# Nanobody design against a pyridoxamine 5'-phosphate oxidase family protein

The target is a pyridoxamine 5'-phosphate oxidase family protein from Ruminococcus sp. YH-rum2234, possibly a single domain of it.

Target sequence: MKEVYEFLKNCGTFYLATEENGQPHVRPFGAVCEFEGKLYIVTNNQKKVYRQMLKNGKVEICGMNNGKWIRVEGTVKEDLRREARVAMMENNTAALSSMYSVDDNLMTVLYFEGGTATIYSFTEEPKVIKM

Starting nanobody, numbered sequentially along the chain: DVQLVESGGGLVQPGGSLRLSCAASESIIKLYTMAWYRQGPGEQRELVAVINLIDRTAYADSVKGRFTISRDNAKNMVYLLMSNLRPEDTAVYYCNRNPKSPWGQGTQVTVSS

A model of the two together, with the target as the first chain:
């Protein structure tokens, strides 16, 4: 969804929560893209967060910007296609090109298969966006 | 460091088949996305096939439908089944979990009439 993507892009840094054996884990993320109408995130397939998401794809993102914040909840799945990695790299070249290349077997993209985004503020009713 | 040893290469006629094997020195295959790469004469090393932690796979367009990656976690092995081989598939084939890990010597596949 374009609005969700734009909100997260404008946050710069957002936070991804995962689960392992009942224990929540959270860490910063910085890159998003929209590809084929779905929201994509990127990680390194050597990290615990990758293993956690493959074991249990239920995640939540939180990001704050200009007194508003977003919560994105849903299920993520890995996209193994090269074109998905290319889309992420092209949309985030400055952030990613020193760390990854699209054929390095490290750079890994995942997408939200459906889900719900809610934008909050202190003054207005929450806005719910189905993804 | 984990050592990866590729084997199963050889000379084969066009249309033939080969199964490449990748043996790891430690029980690590189940923990990582594993991949096969190849490097033809004068070419850059290219990604050919991947298999992730839950056995989902993807292939380069040039080999899709002809190659199959698989693994056997109990034997700590990764395989590449190559069918309907073409002269363009001639290369040294390598497996790896992480491109920053040391590469093995690879196994030569030559497709020639």
């Amino acid at each position: 969804m374009k609005e969700v993507y734009e909100f997260l892009k404008n946050c710069g840094t957002f936070y991804l929560a995962t689960e392992e054996n009942g224990q929540p884990h959270v860490r910063p993320f910085g890159a998003v893209c929209e590809f084929e109408g779905k929201l994509y995130i990127v990680t390194n397939n050597q990290k615990k967060v990758y293993r956690q998401m493959l074991k249990n794809g239920k995640v939540e993102i939180c990001g704050m910007n200009n007194g508003k914040w977003i919560r994105v909840e849903g299920t993520v799945k890995e996209d193994l296609r090269r074109e998905a990695r290319v889309a992420m790299m092209e949309n985030n070249t400055a952030a990613l090109s020193s760390m990854y290349s699209v054929d390095d077997n490290l750079m890994t993209v995942l997408y939200f298969e459906g889900g719900t985004a809610t934008i909050y503020s202190f003054t207005e009713e929450p806005k719910v966006i189905k993804m | 460091d984990v050592q990866l040893v590729e084997s199963g290469g050889g000379l084969v006629q066009p249309g033939g088949s080969l199964r490449l094997s990748c043996a790891a020195s430690e029980s690590i295959i189940k923990l990582y996305t594993m991949a096969w790469y190849r490097q033809g004469p004068g070419e850059q090393r290219e990604l050919v096939a991947v298999i992730n932690l839950i056995d989902r796979t993807a292939y380069a367009d040039s080999v899709k439908g002809r190659f199959t990656i698989s693994r056997d976690n109990a034997k700590n092995m990764v395989y590449l089944l190559m069918s309907n081989l073409r002269p363009e598939d001639t290369a040294v084939y390598y497996c790896n979990r992480n491109p920053k890990s040391p590469w093995g010597q690879g196994t030569q596949v030559t497709v020639s009439s």

All structures and binding effects here are model predictions, not experimental findings.

## The binder's CDR loops

The grip of the Lys30Glu + Asn98Ser candidate is predicted to neither tighten nor loosen. Binder position 30, in CDR1, makes no steady contact with either charge. In CDR3, Asn98 rests against target Leu106, whereas Ser98 only grazes it. Binder Lys100 picks up Leu106, while hydrogen bonds to target Asp103 and Asn105 disappear. The starting design remains the parent, the best design so far and the base for further swaps.

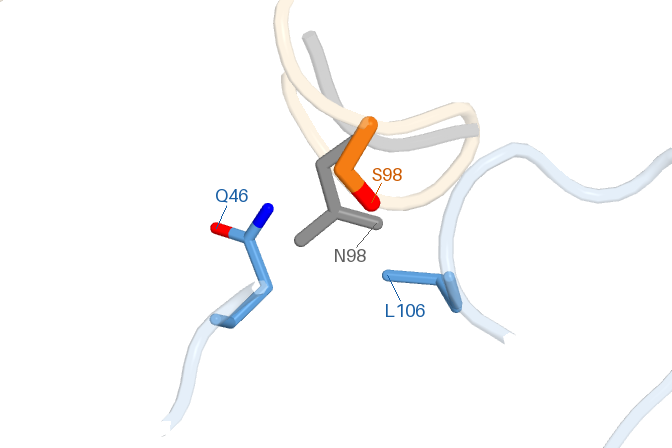
Asn98Ser beside target Gln46 and Leu106, with the old side chain gray, the new one orange and target residues blue. Each close-up shows one of several predicted models, with close polar atoms joined by dashes; the text follows the consensus of the predictions, so the two can differ.

With Ile54Leu + Ala58Phe, the modelled complex seems far more loosely bound. In the parent's CDR2, Ile54 brushes target Leu54 and Ala58 sits against target Leu80. The candidate cannot be placed reliably, so its contacts are unknown. A phenyl ring may be too bulky for the alanine's place, and neither swap is kept.

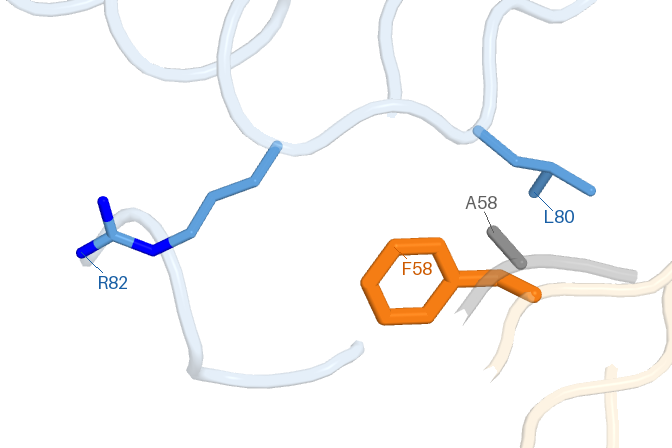
Ala58Phe with target Leu80 and Arg82.

In the prediction, the Leu53Ile + Thr57Phe candidate looks like a far better binder than the parent, and replaces it. Both swaps lie in CDR2. Ile53 covers the same helical target residues as leucine, Tyr50, Arg51 and Leu54, and Phe57 skims target Leu80 just as threonine does. Elsewhere, binder Asn98 leaves target Leu106, while binder Tyr37 and Asn96 gain backbone-mediated hydrogen bonds with target Asn105. The swaps may seat the binder differently, since their own contacts do not explain the gain.

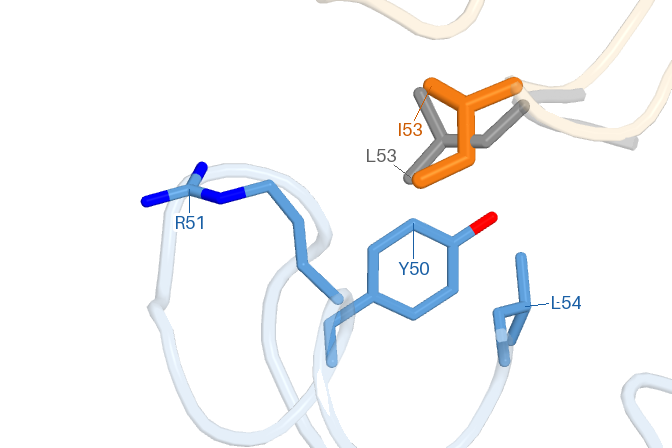
Leu53Ile with target Tyr50, Arg51 and Leu54.

## CDR3 position 98 and the CDR2 loop

For Ile54Arg + Asn98Phe, the model reports severely impaired binding. In this parent, Ile54 nestles against target Leu54, and Asn98 against target Gln46. No dependable arrangement emerges for the candidate, which is dropped. A charge beside leucine or a large ring in CDR3 could each be responsible.

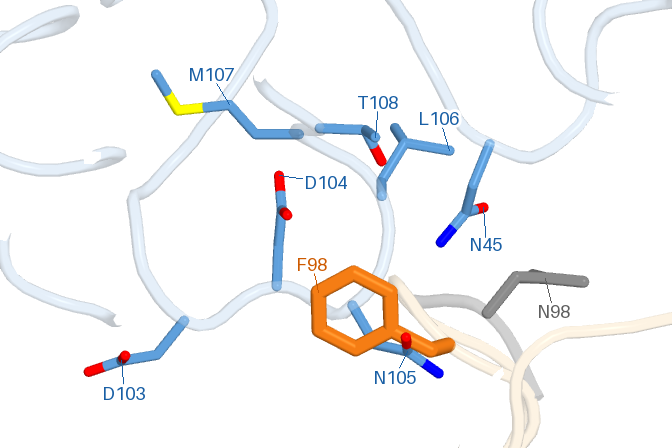
Asn98Phe, overlaid on the parent's pose, with target Asn45 and Asp103 through Thr108.

Asn98Ile + Pro99Ser probably weakens binding greatly, according to the model. The parent's Asn98 lies against target Gln46 and its Pro99 against target Asp104 and Leu106, but the candidate's placement is too uncertain to read. Branched isoleucine may fit this stretch of CDR3 poorly, although the swaps cannot be separated here. The parent stays.

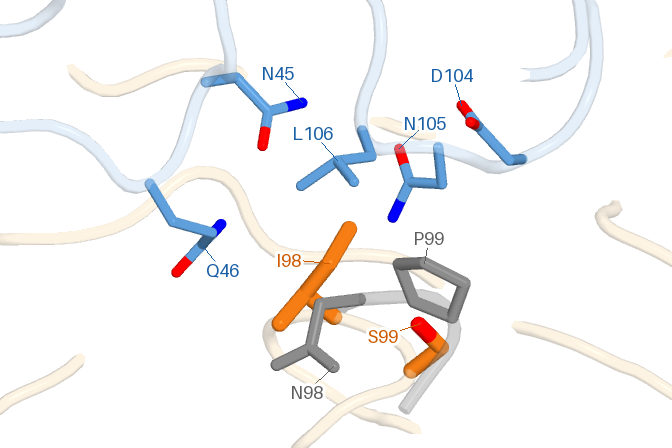
Asn98Ile + Pro99Ser with target Gln46, Asp104, Asn105 and Leu106.

The predicted grip of the Phe57Thr + Asn98Ser candidate loosens. Binder position 57 still only skims target Leu80, and Ser98 gives up asparagine's packing on target Gln46. The bonds from binder Tyr37 and Asn96 to target Asn105 vanish. Because they arrive with Phe57 and leave with it, the ring may support them indirectly, though it never changes alone. The parent is retained.

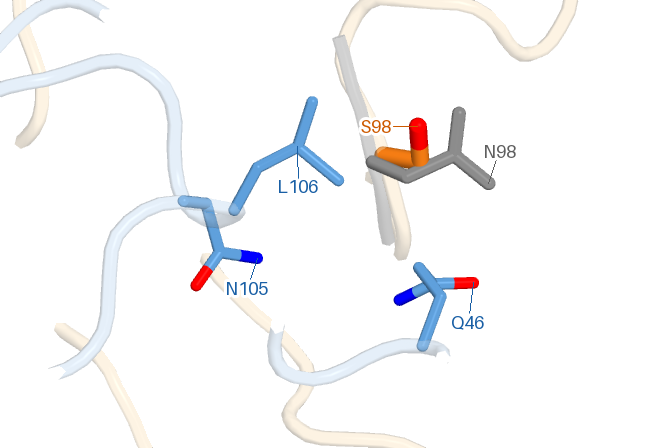
Asn98Ser with target Gln46, Asn105 and Leu106.

With Ala58Ser + Asn98Gly, the computed complex seems more tightly bound, and this becomes the parent. Ser58 keeps alanine's contact with target Leu80 and adds a hydrogen bond to its backbone. Gly98 touches target Gln46, Asp104 and Asn105 only lightly, while binder Asn96 gains a hydrogen bond to Asn105 and binder Pro99 leaves Asp104. Glycine permits backbone angles that other residues disfavor, which may help CDR3 settle, but either swap could supply the gain.

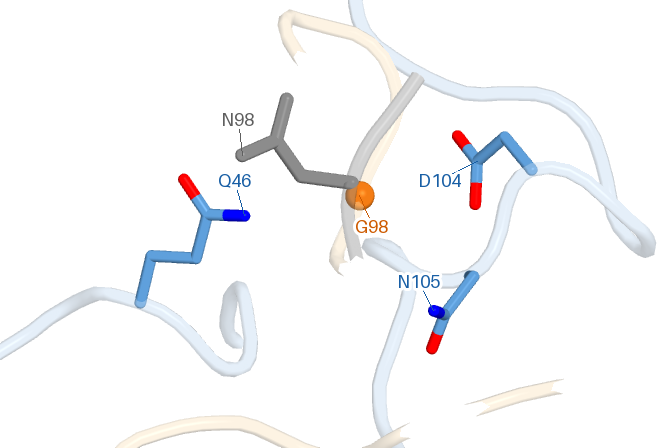
Asn98Gly with target Gln46, Asp104 and Asn105.

## CDR1 and the target surface around Tyr50

The Leu31Asp + Ile54Val candidate looks like neither a better nor a worse binder than the parent in the model, and is not kept. Asp31 preserves a backbone hydrogen bond to target Arg51 and adds a salt bridge with it. Val54 rests on target Leu54 as isoleucine does. The salt bridge may earn little because pairing charges means stripping water from them.

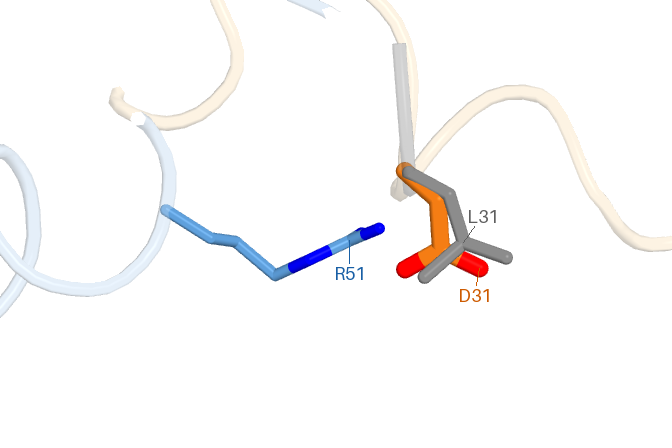
Leu31Asp with target Arg51.

Model output for Thr33Asp + Ile54Leu shows sharply impaired binding, so the parent stands. Binder Leu54 maintains the contact with target Leu54. Asp33 keeps threonine's hydrogen bonds to target Tyr50 and Asn105 and adds one to target Asn45, but brings a negative charge close to target Glu78. Repulsion plausibly outweighs the extra bond. However, Ile54Leu also appears in an earlier candidate with much weaker predicted binding, so it may contribute.

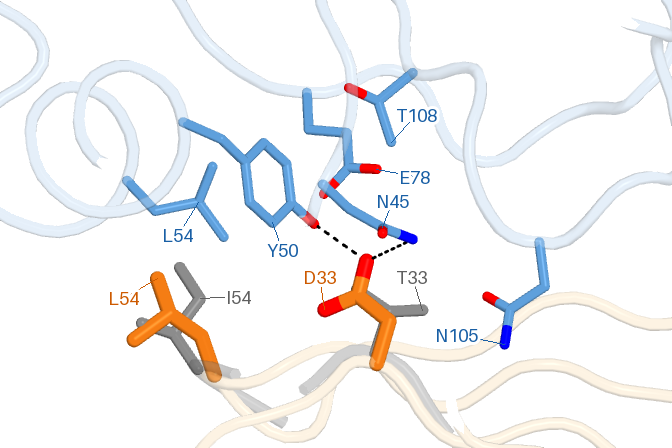
Thr33Asp + Ile54Leu with target Asn45, Tyr50, Leu54, Glu78 and Asn105.

Tyr32Asn + Gly98Ala probably impairs binding heavily, by the model's estimate. Binder Tyr32 lies against target Gln46, whereas the shorter Asn32 just brushes Gln46 and Arg51. Ala98 only grazes target Asn105. Binder Pro99 regains target Asp104, but the hydrogen bonds from binder Asn96 to Asn105 and binder Arg97 to Gln46 are lost. Removing the ring and restricting CDR3 could both matter, and the parent is unchanged.

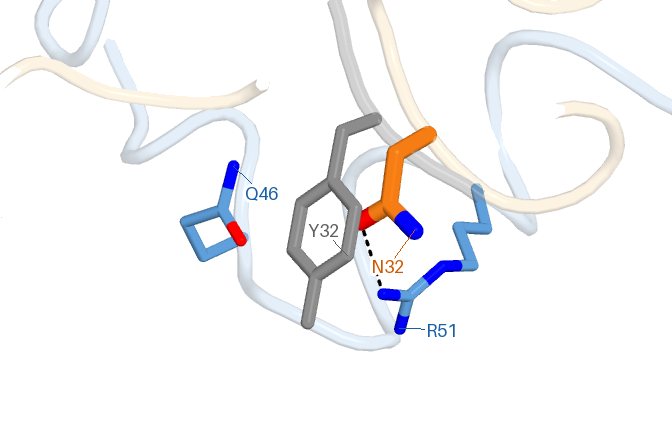
Tyr32Asn with target Gln46 and Arg51.

## The target loops around Asp104 and Leu80

The modelled grip of the Pro99Ser + Ser101Arg candidate tightens, making it the parent. Binder Pro99 rests on target Leu106. Serine, unlike proline, has a backbone NH and a hydroxyl, and Ser99 bonds to the backbone of target Asp104 through both its main chain and side chain. Arg101 reaches target Gln46 with a hydrogen bond, where Ser101 has no steady partner. Binder Lys100 also engages target Leu106 and the Met99 backbone, although binder Asn96 loses a bond to target Asn105. Since Ser99 is accommodated here, isoleucine at 98 becomes the likelier problem in the earlier pairing.

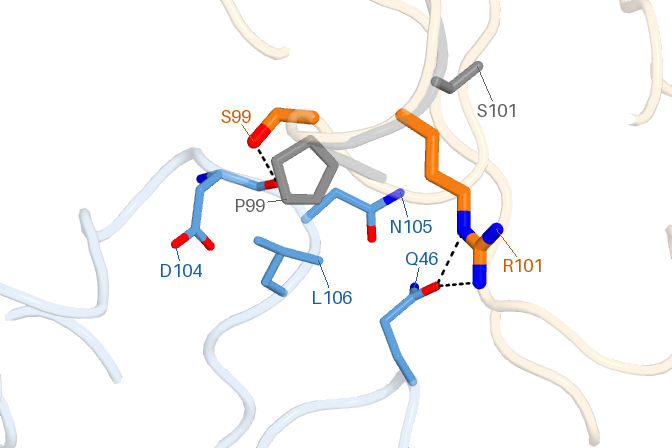
Pro99Ser + Ser101Arg with target Gln46, Asp104, Asn105 and Leu106.

With Arg56Lys + Ser58Gly, the predicted complex seems just as tightly bound, and the parent stays. Either basic residue at binder position 56 merely skims target Leu80. Gly58 gives up serine's packing and hydrogen bond there, which suggests that these contacts are dispensable.

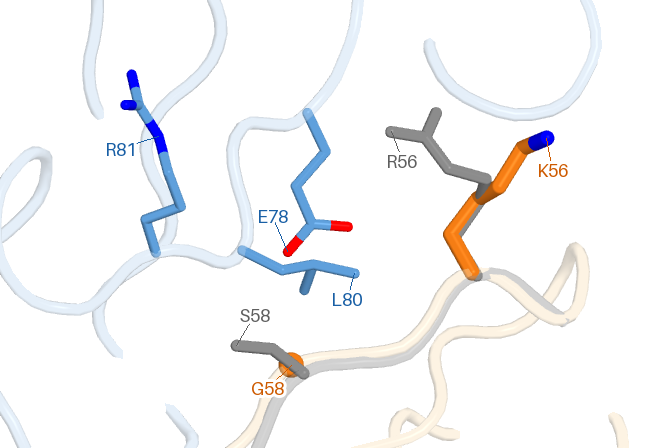
Arg56Lys + Ser58Gly with target Glu78, Leu80 and Arg81.

As modelled, the Val50Leu + Gly98Ser candidate looks like a worse binder than the parent, and is set aside. In CDR2, Val50 brushes target Leu80, while Leu50 leans on target Asn105. Ser98 bonds to the backbone of target Asp104, but binder Ser99 loses its side-chain bond to that backbone. Several neighboring contacts are gained, so the contacts alone do not explain the decline.

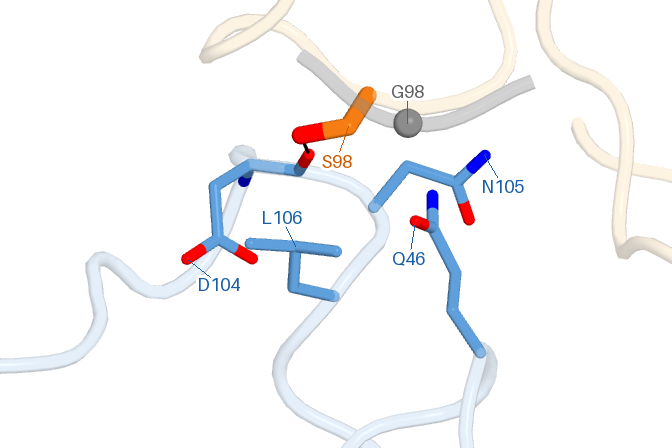
Gly98Ser with target Gln46, Asp104, Asn105 and Leu106.

For Gly98Ser + Arg101Ser, the model indicates impaired binding. Ser98 now packs against target Leu106, and Ser101 cannot replace arginine's bond to target Gln46. Binder Arg97 shifts its backbone bond from Gln46 to target Asn105, and binder Tyr37 shifts from Asn105 to target Asp104. Losing these links to Gln46 may be costly, though Gly98Ser is shared with the previous candidate. Neither swap is carried forward.

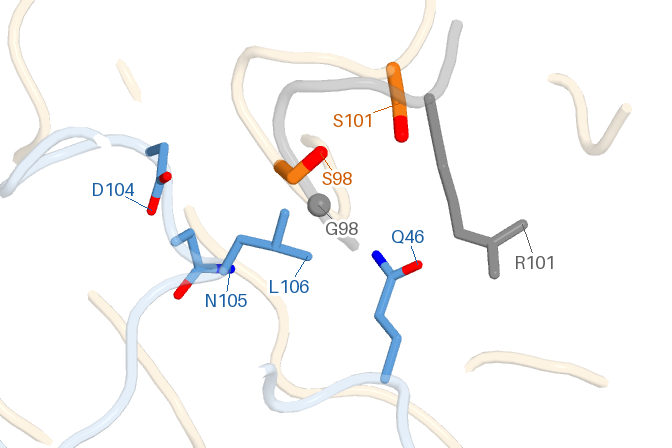
Gly98Ser + Arg101Ser with target Gln46, Asp104, Asn105 and Leu106.

Gly98Leu + Ser99Thr probably reduces binding steeply, the model suggests. Thr99 reproduces serine's bonds to target Asp104. Leu98 packs against target Leu106, while binder Lys100 loses both Leu106 and target Met99, and binder Arg97 again trades target Gln46 for Asn105. The leucine may displace its neighbors, so that a new hydrophobic contact costs more than it brings. The parent remains.

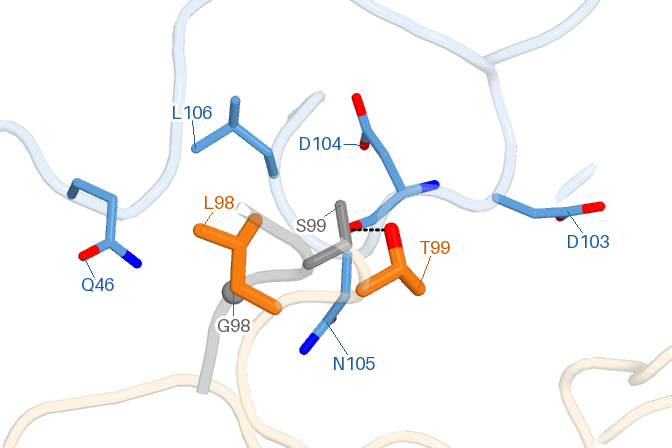
Gly98Leu + Ser99Thr with target Gln46 and Asp103 through Leu106.

The computed grip of the Leu31Trp + Ser58Pro candidate loosens drastically, and it is discarded. In the parent, Leu31 grazes target Arg51 and Ser58 bonds to target Leu80. The candidate has no trustworthy placement. Since glycine is tolerated at 58, proline's backbone constraint or tryptophan's bulk is a likelier cause than the missing hydroxyl.

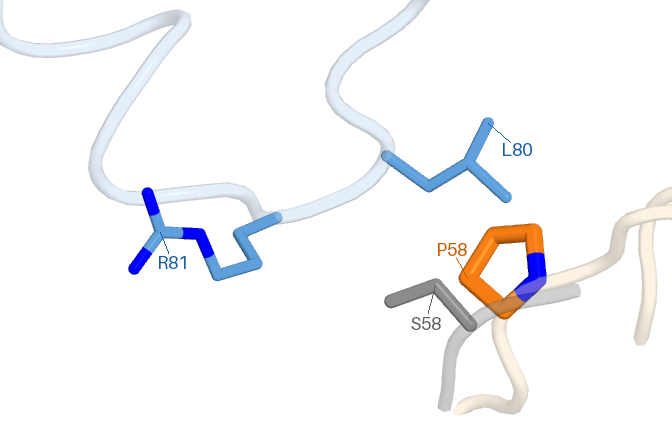
Ser58Pro with target Leu80 and Arg81.

## What the target wants from a binder

The best design carries Leu53Ile + Thr57Phe + Ala58Ser + Asn98Gly + Pro99Ser + Ser101Arg. It is predicted to bind far better than the start, with a confidently modelled interface.

Final sequence: DVQLVESGGGLVQPGGSLRLSCAASESIIKLYTMAWYRQGPGEQRELVAVINIIDRFSYADSVKGRFTISRDNAKNMVYLLMSNLRPEDTAVYYCNRGSKRPWGQGTQVTVSS

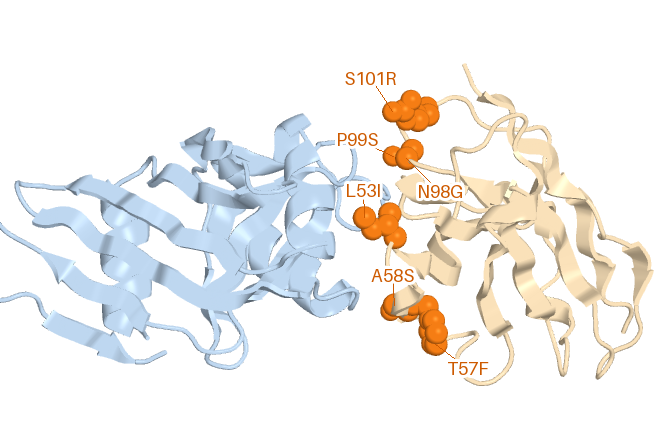
The whole final complex, with the target pale blue, the binder pale orange and side chains that differ from the start as orange spheres.

The predictions favor a binder that hydrogen-bonds to the backbone of the target's Asp103 to Leu106 loop, through framework Tyr37 and a small hydroxyl residue at 99, with binder Lys100 covering Leu106. They favor glycine at binder position 98, as every pair of swaps that replaces it lowers predicted binding. Target Gln46 is held by the binder's Tyr32 ring, Arg97 backbone and long, polar Arg101.

On the binder's CDR1 and CDR2 side, the predictions favor neutral Thr33 bonding to target Tyr50, with Asn52 bonding to target Glu78. They also favor Ile53 together with Phe57, isoleucine or valine at 54 against the target helix, and a small residue at 58 beside target Leu80.

The binder changes to avoid are bulk at 98, a ring at 58, leucine or arginine at 54, a negative charge near target Glu78 and loss of the Tyr32 ring. Each is seen only alongside another swap, so each caution remains an inference.